Side-chain replacements in a nanobody against a TniQ family protein

The target was a TniQ family protein from Arcobacteraceae, possibly a single domain of it. The binder was a nanobody, numbered here sequentially along its chain.

Target sequence: MISHVSRFIDLNNRKFIIRPKPEDDELLSSWLVRVARAHLTHTTSFTNMHFKEYKANIIWQRDLDIWCPDSLIKRLSFKSGYSENIIFNMTLRSLEGIIADKITGKTNTPNIRALGNYCHIKTKGGLMYCPECLKEDKIAYFRKIWRLEKHSVCYKHNINLLDRCSNCLTPLTISKSYEEKSFVYCYKCGEKIIS

Starting nanobody: QVQLVETGGGLVQAGGSLRLSCATSGFDIGLFSYGWYRQAPGKERELVASIRLGGRTDYADSVKGRFTISRDNAKNTISLEMNSLKPDDTAVYYCNIREGGGPTPTNWGQGTQVTVSS

The two are predicted to dock like this:
Amino acid sequence: MISHVSRFIDLNNRKFIIRPKPEDDELLSSWLVRVARAHLTHTTSFTNMHFKEYKANIIWQRDLDIWCPDSLIKRLSFKSGYSENIIFNMTLRSLEGIIADKITGKTNTPNIRALGNYCHIKTKGGLMYCPECLKEDKIAYFRKIWRLEKHSVCYKHNINLLDRCSNCLTPLTISKSYEEKSFVYCYKCGEKIIS
Amino acid sequence: QVQLVETGGGLVQAGGSLRLSCATSGFDIGLFSYGWYRQAPGKERELVASIRLGGRTDYADSVKGRFTISRDNAKNTISLEMNSLKPDDTAVYYCNIREGGGPTPTNWGQGTQVTVSS
Repeated sequence: MISHVSRFIDLNNRKFIIRPKPEDDELLSSWLVRVARAHLTHTTSFTNMHFKEYKANIIWQRDLDIWCPDSLIKRLSFKSGYSENIIFNMTLRSLEGIIADKITGKTNTPNIRALGNYCHIKTKGGLMYCPECLKEDKIAYFRKIWRLEKHSVCYKHNINLLDRCSNCLTPLTISKSYEEKSFVYCYKCGEKIIS
Repeated sequence: QVQLVETGGGLVQAGGSLRLSCATSGFDIGLFSYGWYRQAPGKERELVASIRLGGRTDYADSVKGRFTISRDNAKNTISLEMNSLKPDDTAVYYCNIREGGGPTPTNWGQGTQVTVSS
């Protein structure tokens, strides 16, 4: 199951070698994927090697941007050298009192799109993007506002946000990649998701 | 399109005070970082104060100690409190969302005129 974890046990106590700067409005999941990609490593392998105290893949099996516990925030702060406040501000829990009274990581958080595909009810994925923003970014990243139900139109480009690859219609899953390419490539078909 | 409306400008004597306000409808100001900017006639627009998502504030040297930027999420406003005003503070003042450390070029509003008489 976790056959390569013992080979990398020392990484648990090591800082990241490459420490991409988080953007002020960036999702935690987006930043952590960028960290993994900067190390040329698949996202789940990267987090399994660095966070052995967590059950394999658990970090990505939940909605990281809501679920991220205080203990993981502390670990990410140590690993990256960025303050706990900077790490916390990338979570959707930092929007408590703004978009919802409570953001607990339990189901049914108002104004936050669910990431899971509830196959007989939902027609849209919970992570959306503006292709023009991603195209214009010096380094592409996903914004916290793209997870919010009230915000279905890009504030900069006045176009509808997209939730999937326009070529193969696969919904976005930020932790997956086509080989080791950045998340502006569809993880399923390998085509660019930007126009 | 995000719409930001500046208010609170006017004519004031040197040494006086003004409080500018930046408001919007249709989105929560707590979702962004902001800056107050000013542009005097014949000069380039300059950043005078900024506030990040986490509440950290920064000021231009020319206004430090005299101006205070603040955010009120309940009122959905960003404010600039200006004290000890000088004739050199005369300008049109604008607020804007800051992304990647700079203003959003397409979101400039009409601004609010501040005139400080000697």

The target site combined hydrophobic residues, including Leu95, Ile98, Ile145 and Leu148, with charged loops carrying Asp24, Asp25, Arg143 and Lys156. All structures and outcomes below were computed, and none was measured.

At the start, the binder's Leu31 lay against the hydrophobic patch, and its Val2, Phe32 and Ile97 gathered around target Tyr155. Binder Arg52 formed a salt bridge with target Asp24, and binder Glu99 did so with Arg143 and Lys156. Each variant was made from, and compared with, the best design so far, called the baseline.

The short version for G100H: likely worse binding. Gly100 in the binder's CDR3 had only grazed target Glu23, and with histidine there the complex could not be modelled with confidence. The loop may need glycine's small size or backbone freedom, but no contacts were available to confirm that.

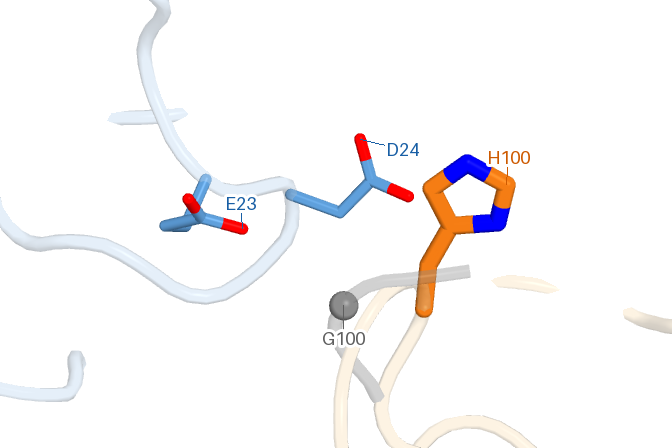
G100H near target Glu23 and Asp24, with the old side chain in gray, the new one in orange and target residues in blue. Dashes in these pictures mark polar contacts in a single prediction; the text counts only contacts that most of the models share.

With F27L and L53V, the predicted affinity of the binder for the target rose. In CDR1, Phe27 had scarcely reached target His151, whereas leucine packed against Tyr155. In CDR2, Leu53 had rested on target Asp25, and the shorter valine only brushed Leu95. The backbone of binder Gly101 also gained hydrogen bonds to target Glu23 and Tyr141. The smaller side chains may have let the loops settle better, though neither could be credited alone. Both entered the baseline.

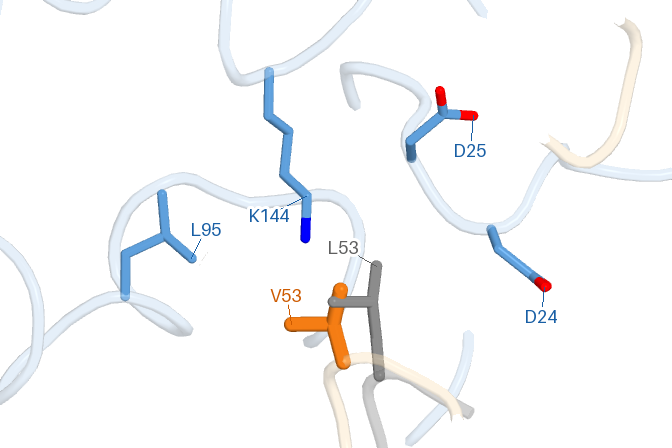
L53V with target Asp24, Asp25, Leu95 and Lys144.

D28F with F32L: a much worse binder, by prediction. In CDR1, Asp28 had made little contact with target Ile98, while Phe32 had packed against Ile145 and Tyr155. The variant had no reliable placement on the target. Losing an aromatic ring already seated in the interface was a plausible cause, but this pair did not separate the two replacements.

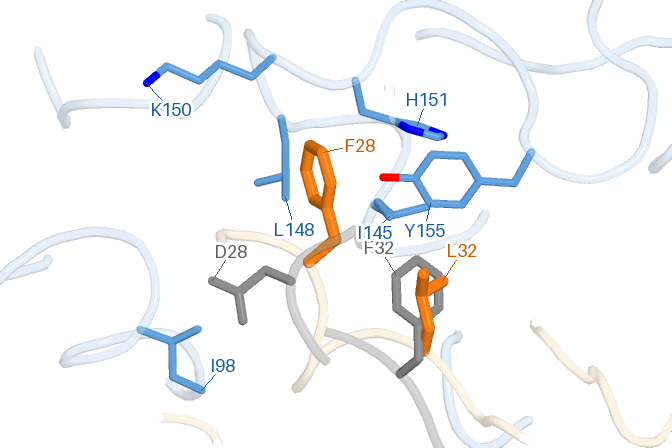
D28F and F32L with target Ile98, Ile145, Leu148, Lys150, His151 and Tyr155.

The short version for D28F with E99D: likely better binding. The pose shifted, and Phe28 packed against target Ile145 and Tyr155, a hydrophobic surface better suited to a ring than to a carboxylate. In CDR3, Asp99 kept the glutamate's salt bridges to Arg143 and Lys156 and its hydrogen bond to Tyr155. It no longer packed on that tyrosine and remained near the like-charged Asp25. Both replacements were carried forward. Since Phe28 was accommodated here, suspicion for the preceding result fell more heavily on F32L.

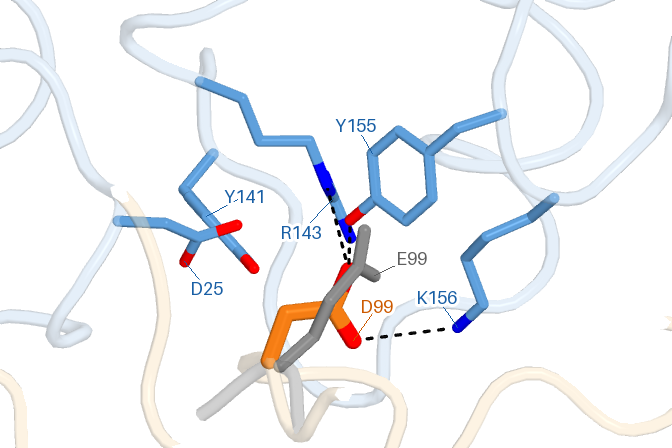
E99D with target Asp25, Tyr141, Arg143, Tyr155 and Lys156.

With T106L, the predicted affinity stayed about where it was. Thr106 in CDR3 had hydrogen-bonded to the backbone of target Lys156. Leucine, lacking a hydroxyl, packed against Tyr155 and Lys156 instead. The backbones of binder Gly101 and Gly102 gained hydrogen bonds, while Asp99 lost its salt bridge to Arg143. Gains and losses apparently balanced, and threonine was kept.

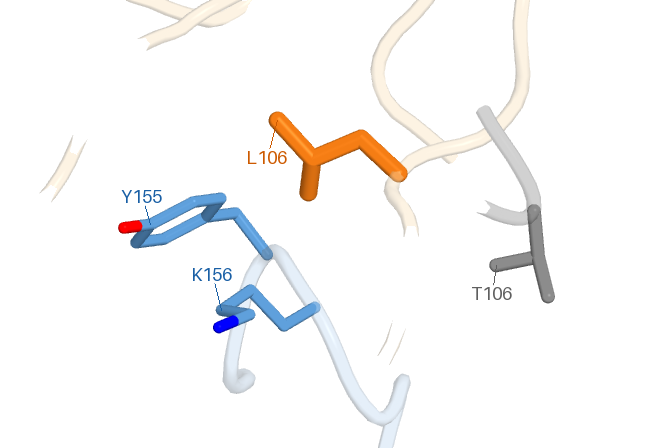
T106L with target Tyr155 and Lys156, the old binder laid onto the new pose.

F28L with D99H: a far worse binder in the prediction. Leu28 lay against target Ile98, giving up the ring's contacts with Ile145 and Tyr155. His99 hydrogen-bonded to Asp25 and Tyr155, but the salt bridges to Arg143 and Lys156 were gone. Relieving the repulsion from Asp25 did not appear to repay these losses, although either replacement could have done most of the damage.

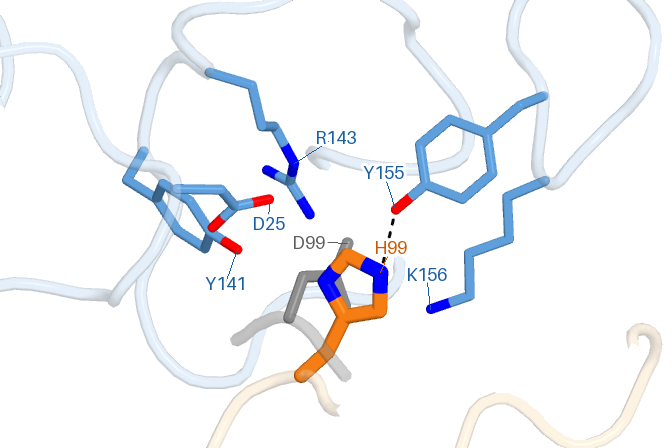
D99H with target Asp25, Tyr141, Arg143, Tyr155 and Lys156.

The short version for T106E: likely no real change. The binder's glutamate gave up the threonine's hydrogen bond to the backbone of target Lys156 and hardly touched that residue. An acid placed near a lysine did not automatically make a salt bridge. As with leucine, the hydrogen bond seemed dispensable in this baseline, which was left unchanged.

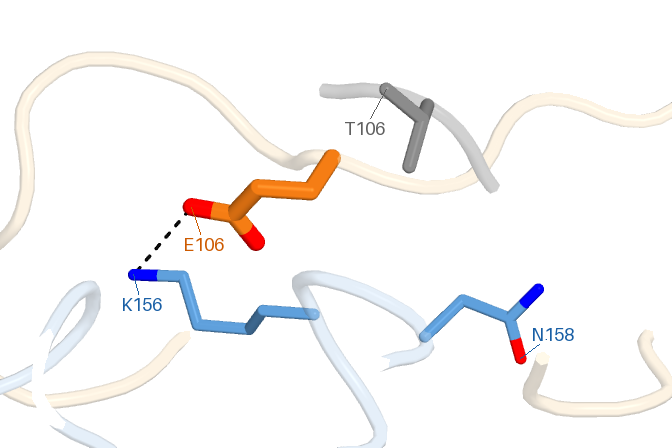
T106E with target Lys156 and Asn158.

With F28Y and G102I, the predicted affinity fell sharply. Tyr28 sat against target Ile98 and Ile99, away from Ile145 and Tyr155. In CDR3, Gly102 had skimmed Lys156, and isoleucine found no lasting contact. Binder Asp99 also traded its hydrogen bond to Tyr155 for one to Tyr141. The added hydroxyl may have been unwelcome at the ring's former site, or the branched isoleucine may have restricted the loop.

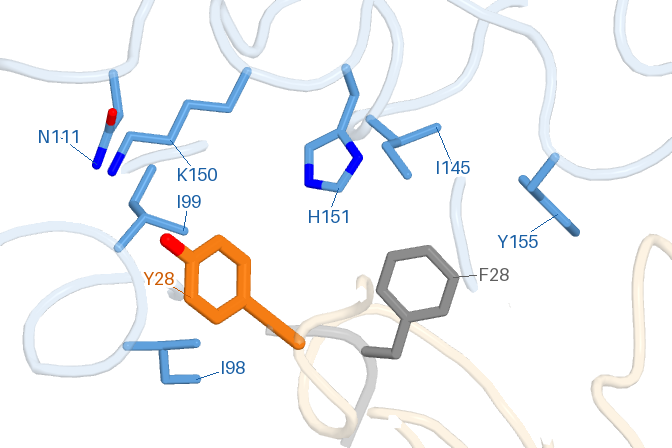
F28Y with target Ile98, Ile99, Asn111, Ile145, Lys150, His151 and Tyr155.

L31Y with G54K: no appreciable change in predicted binding. Leu31 in CDR1 had packed against target Leu95, Lys144 and Ile145. Tyrosine exchanged Lys144 for Leu148 and hydrogen-bonded to the backbone of Ile145. In CDR2, Gly54 had just reached Asn89, and lysine found no steady partner. The pose shifted, giving binder Phe28 new neighbors but costing Ser33 its hydrogen bond to target Asp24. The larger ring seemed to rearrange the interface without improving it, and neither replacement was kept.

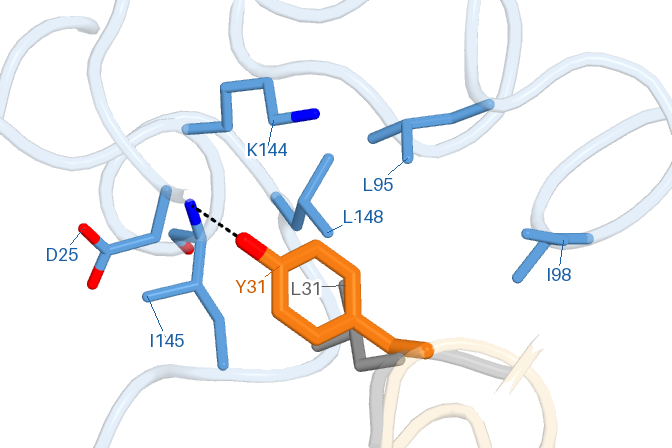
L31Y with target Asp25, Leu95, Ile98, Lys144, Ile145 and Leu148, the old binder laid onto the new pose.

The short version for V53P: likely much the same binding. In this baseline, binder Val53 packed against target Asp24 and Asn89, and proline retained only the Asp24 contact. Another compact, nonpolar residue was apparently enough here. Valine stayed.

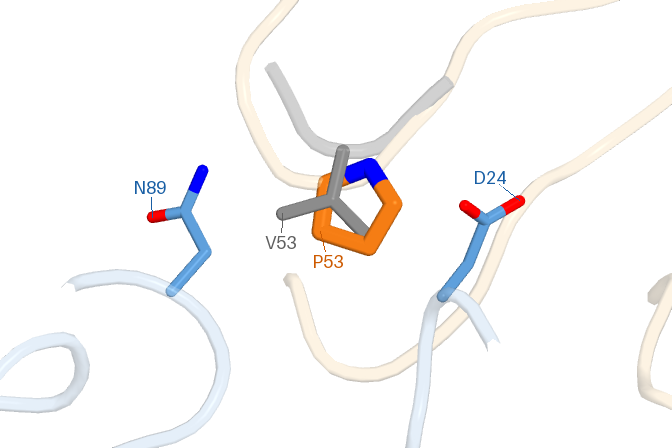
V53P with target Asp24 and Asn89.

With V53S and G100A, the predicted affinity dropped steeply. Binder Val53 had lain against target Asp24 and Asn89, and the backbone of Gly100 had hydrogen-bonded to Tyr141. No dependable pose emerged for the variant. Serine offers less nonpolar surface than valine, and alanine restricts the backbone more than glycine. The result echoed G100H, but the blame could not be divided.

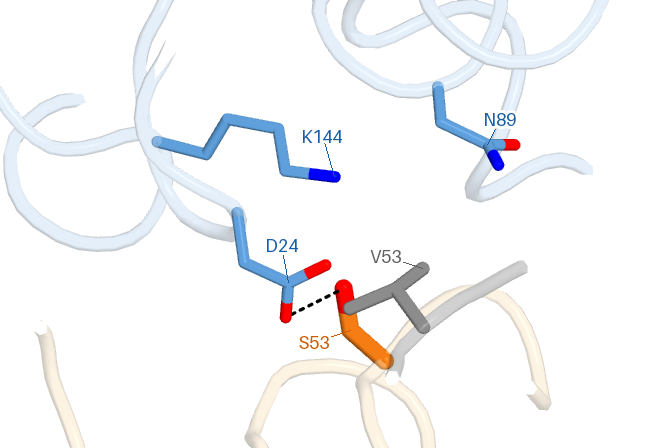
V53S with target Asp24, Asn89 and Lys144.

G101L: a worse binder, as modelled. Gly101 in CDR3 had lightly touched target Asp137, Arg143 and Lys156, and leucine made equally marginal contact with Glu136 and Lys138. Binder Asp99 no longer sat near Asp25 and lost its salt bridge to Arg143. A greasy side chain had little to gain among these charged residues and may have displaced the loop.

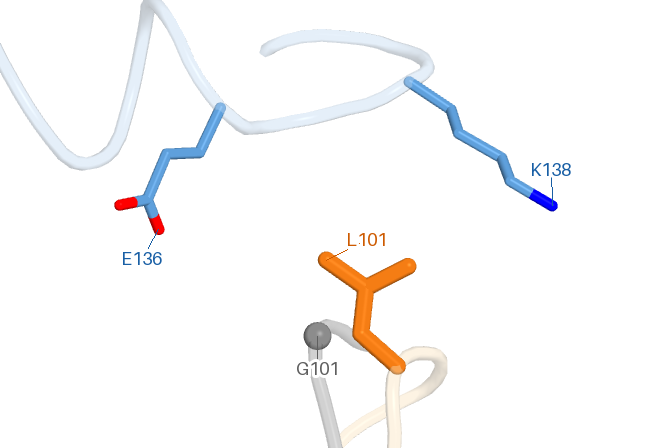
G101L with target Glu136 and Lys138, the old binder laid onto the new pose.

The short version for L31V: likely far better binding. Valine kept the leucine's packing against target Leu95 and Ile145 and let go of Lys144. Elsewhere, binder Leu27 gained contact with Lys150, Asp99 packed against Tyr155, and the backbone of Val53 hydrogen-bonded to Asp24. The shorter side chain probably allowed the surrounding loops to seat more closely. Made on its own, this replacement could be credited with the gain, and it joined the baseline.

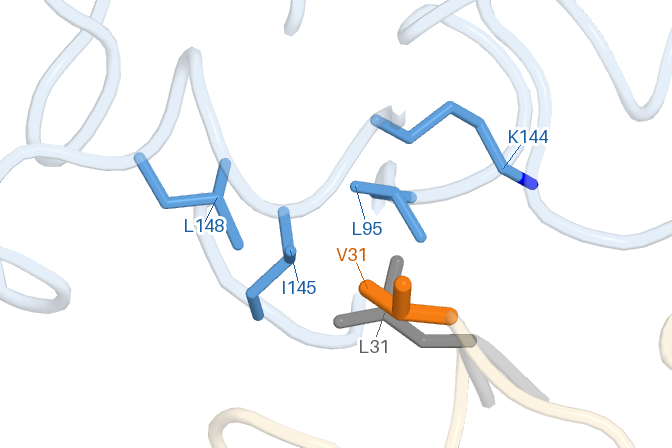
L31V with target Leu95, Lys144, Ile145 and Leu148.

With F28P and S33I, the predicted affinity fell a long way. Phe28, now resting against target Ile145 and His151, gave way to a proline that contacted Ile99. Ile33, also in CDR1, packed against Asp24 but could not supply the serine's hydrogen bond. Binder Leu27 lost its contacts with Leu148 and Lys150. The pair removed both aromatic packing and a polar partner for an aspartate, and either loss may have mattered.

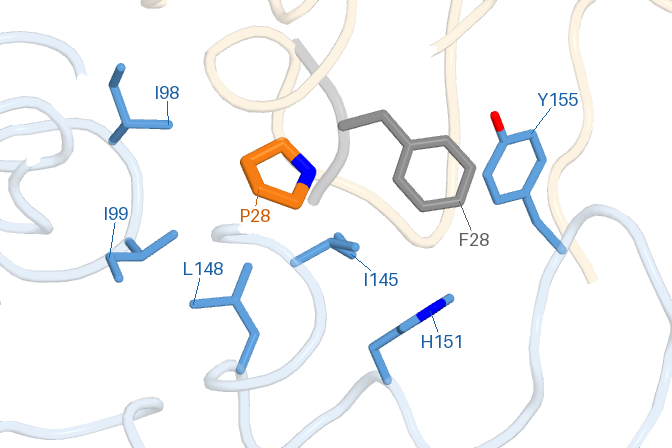
F28P with target Ile98, Ile99, Ile145, Leu148, His151 and Tyr155.

T106D: a much worse binder, according to the prediction. Aspartate lost the hydrogen bond to the backbone of target Lys156 and made no persistent contact of its own. Binder Leu27 also came away from Lys150 and His151, and Phe32 from Asp25. Leucine and glutamate had given up the same hydrogen bond at little cost, though before L31V, so the contacts did not fully explain a drop this large.

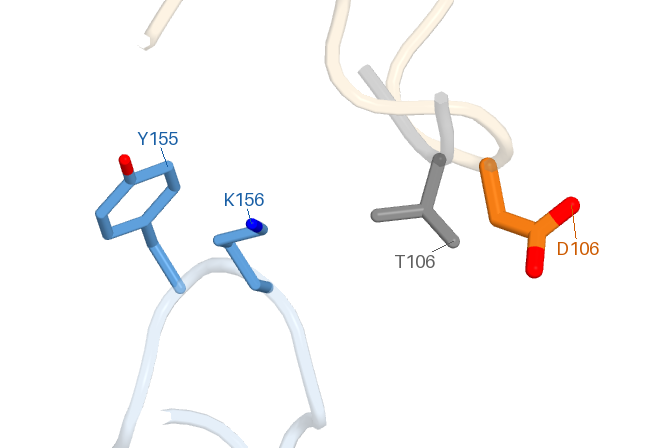
T106D with target Tyr155 and Lys156.

The short version for V53Y: likely far worse binding. Binder Val53 had packed against target Asp24 and Asn89, with its backbone hydrogen-bonded to Asp24. With tyrosine, the binder could not be placed with any certainty. Given that valine and proline had both been accommodated, the ring was probably too bulky for this spot.

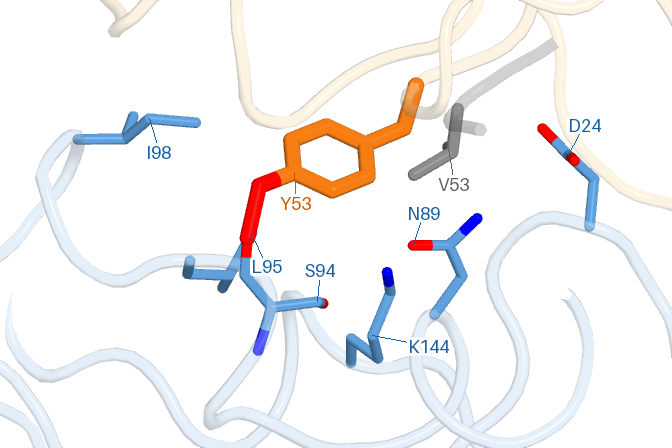
V53Y with target Asp24, Asn89, Ser94, Leu95, Ile98 and Lys144.

With F32Y and S33P, the predicted affinity declined greatly. Tyr32 kept the phenylalanine's contacts with target Ile145 and Tyr155, left Asp25, and hydrogen-bonded to His151. Pro33 lay against Asp25, without the serine's hydrogen bond to Asp24. The pose shifted, binder Phe28 left Ile145, and Asp99 came near the like-charged Asp137. The new hydrogen bond apparently did not offset this rearrangement, which either replacement could have caused.

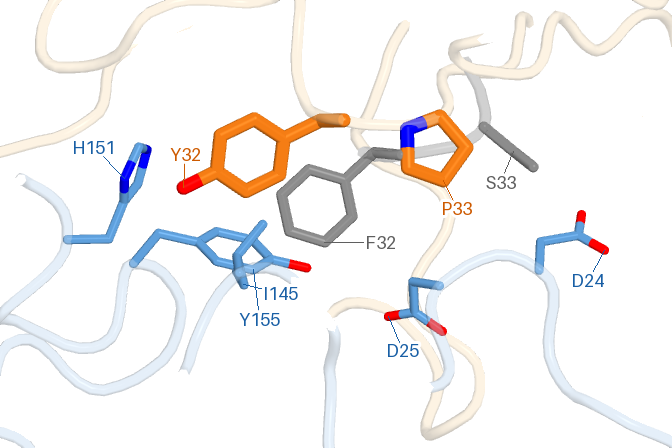
F32Y and S33P with target Asp24, Asp25, Ile145, His151 and Tyr155.

The best design overall carried F27L, D28F, L31V, L53V and E99D. It was predicted to bind far better than the starting nanobody, with a confidently modelled interface.

Final nanobody: QVQLVETGGGLVQAGGSLRLSCATSGLFIGVFSYGWYRQAPGKERELVASIRVGGRTDYADSVKGRFTISRDNAKNTISLEMNSLKPDDTAVYYCNIRDGGGPTPTNWGQGTQVTVSS

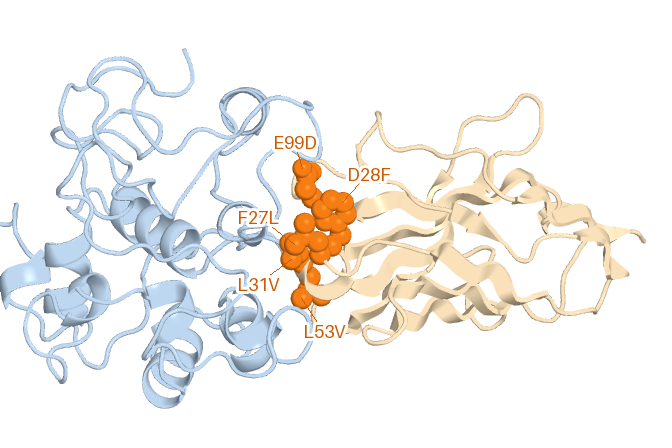
The whole final complex, with the target in pale blue, the binder in pale orange and the side chains that differ from the start as orange spheres.

The predictions favored a hydrophobic CDR1 with closely matched side-chain sizes. Binder Leu27 lay along target Leu148, Lys150 and His151, while phenylalanines at 28 and 32 both met Ile145, the latter joining Val2 and Ile97 around Tyr155. The clearest single preference was for valine over leucine at 31, against Leu95 and Ile145. Every variant that removed Phe28, Phe32 or Ser33 fared much worse, although each also carried a second replacement.

On the polar side, the predictions favored an acid at binder position 99 facing target Arg143 and Lys156, even with Asp25 nearby. Target Asp24 was served by the hydrogen bond from Ser33 and by a compact, nonpolar residue at 53. Glycines at 100 to 102 and threonine at 106 were the safest choices in CDR3. The things to avoid were a bulky ring at 53, large side chains in the glycine run, and aspartate at 106.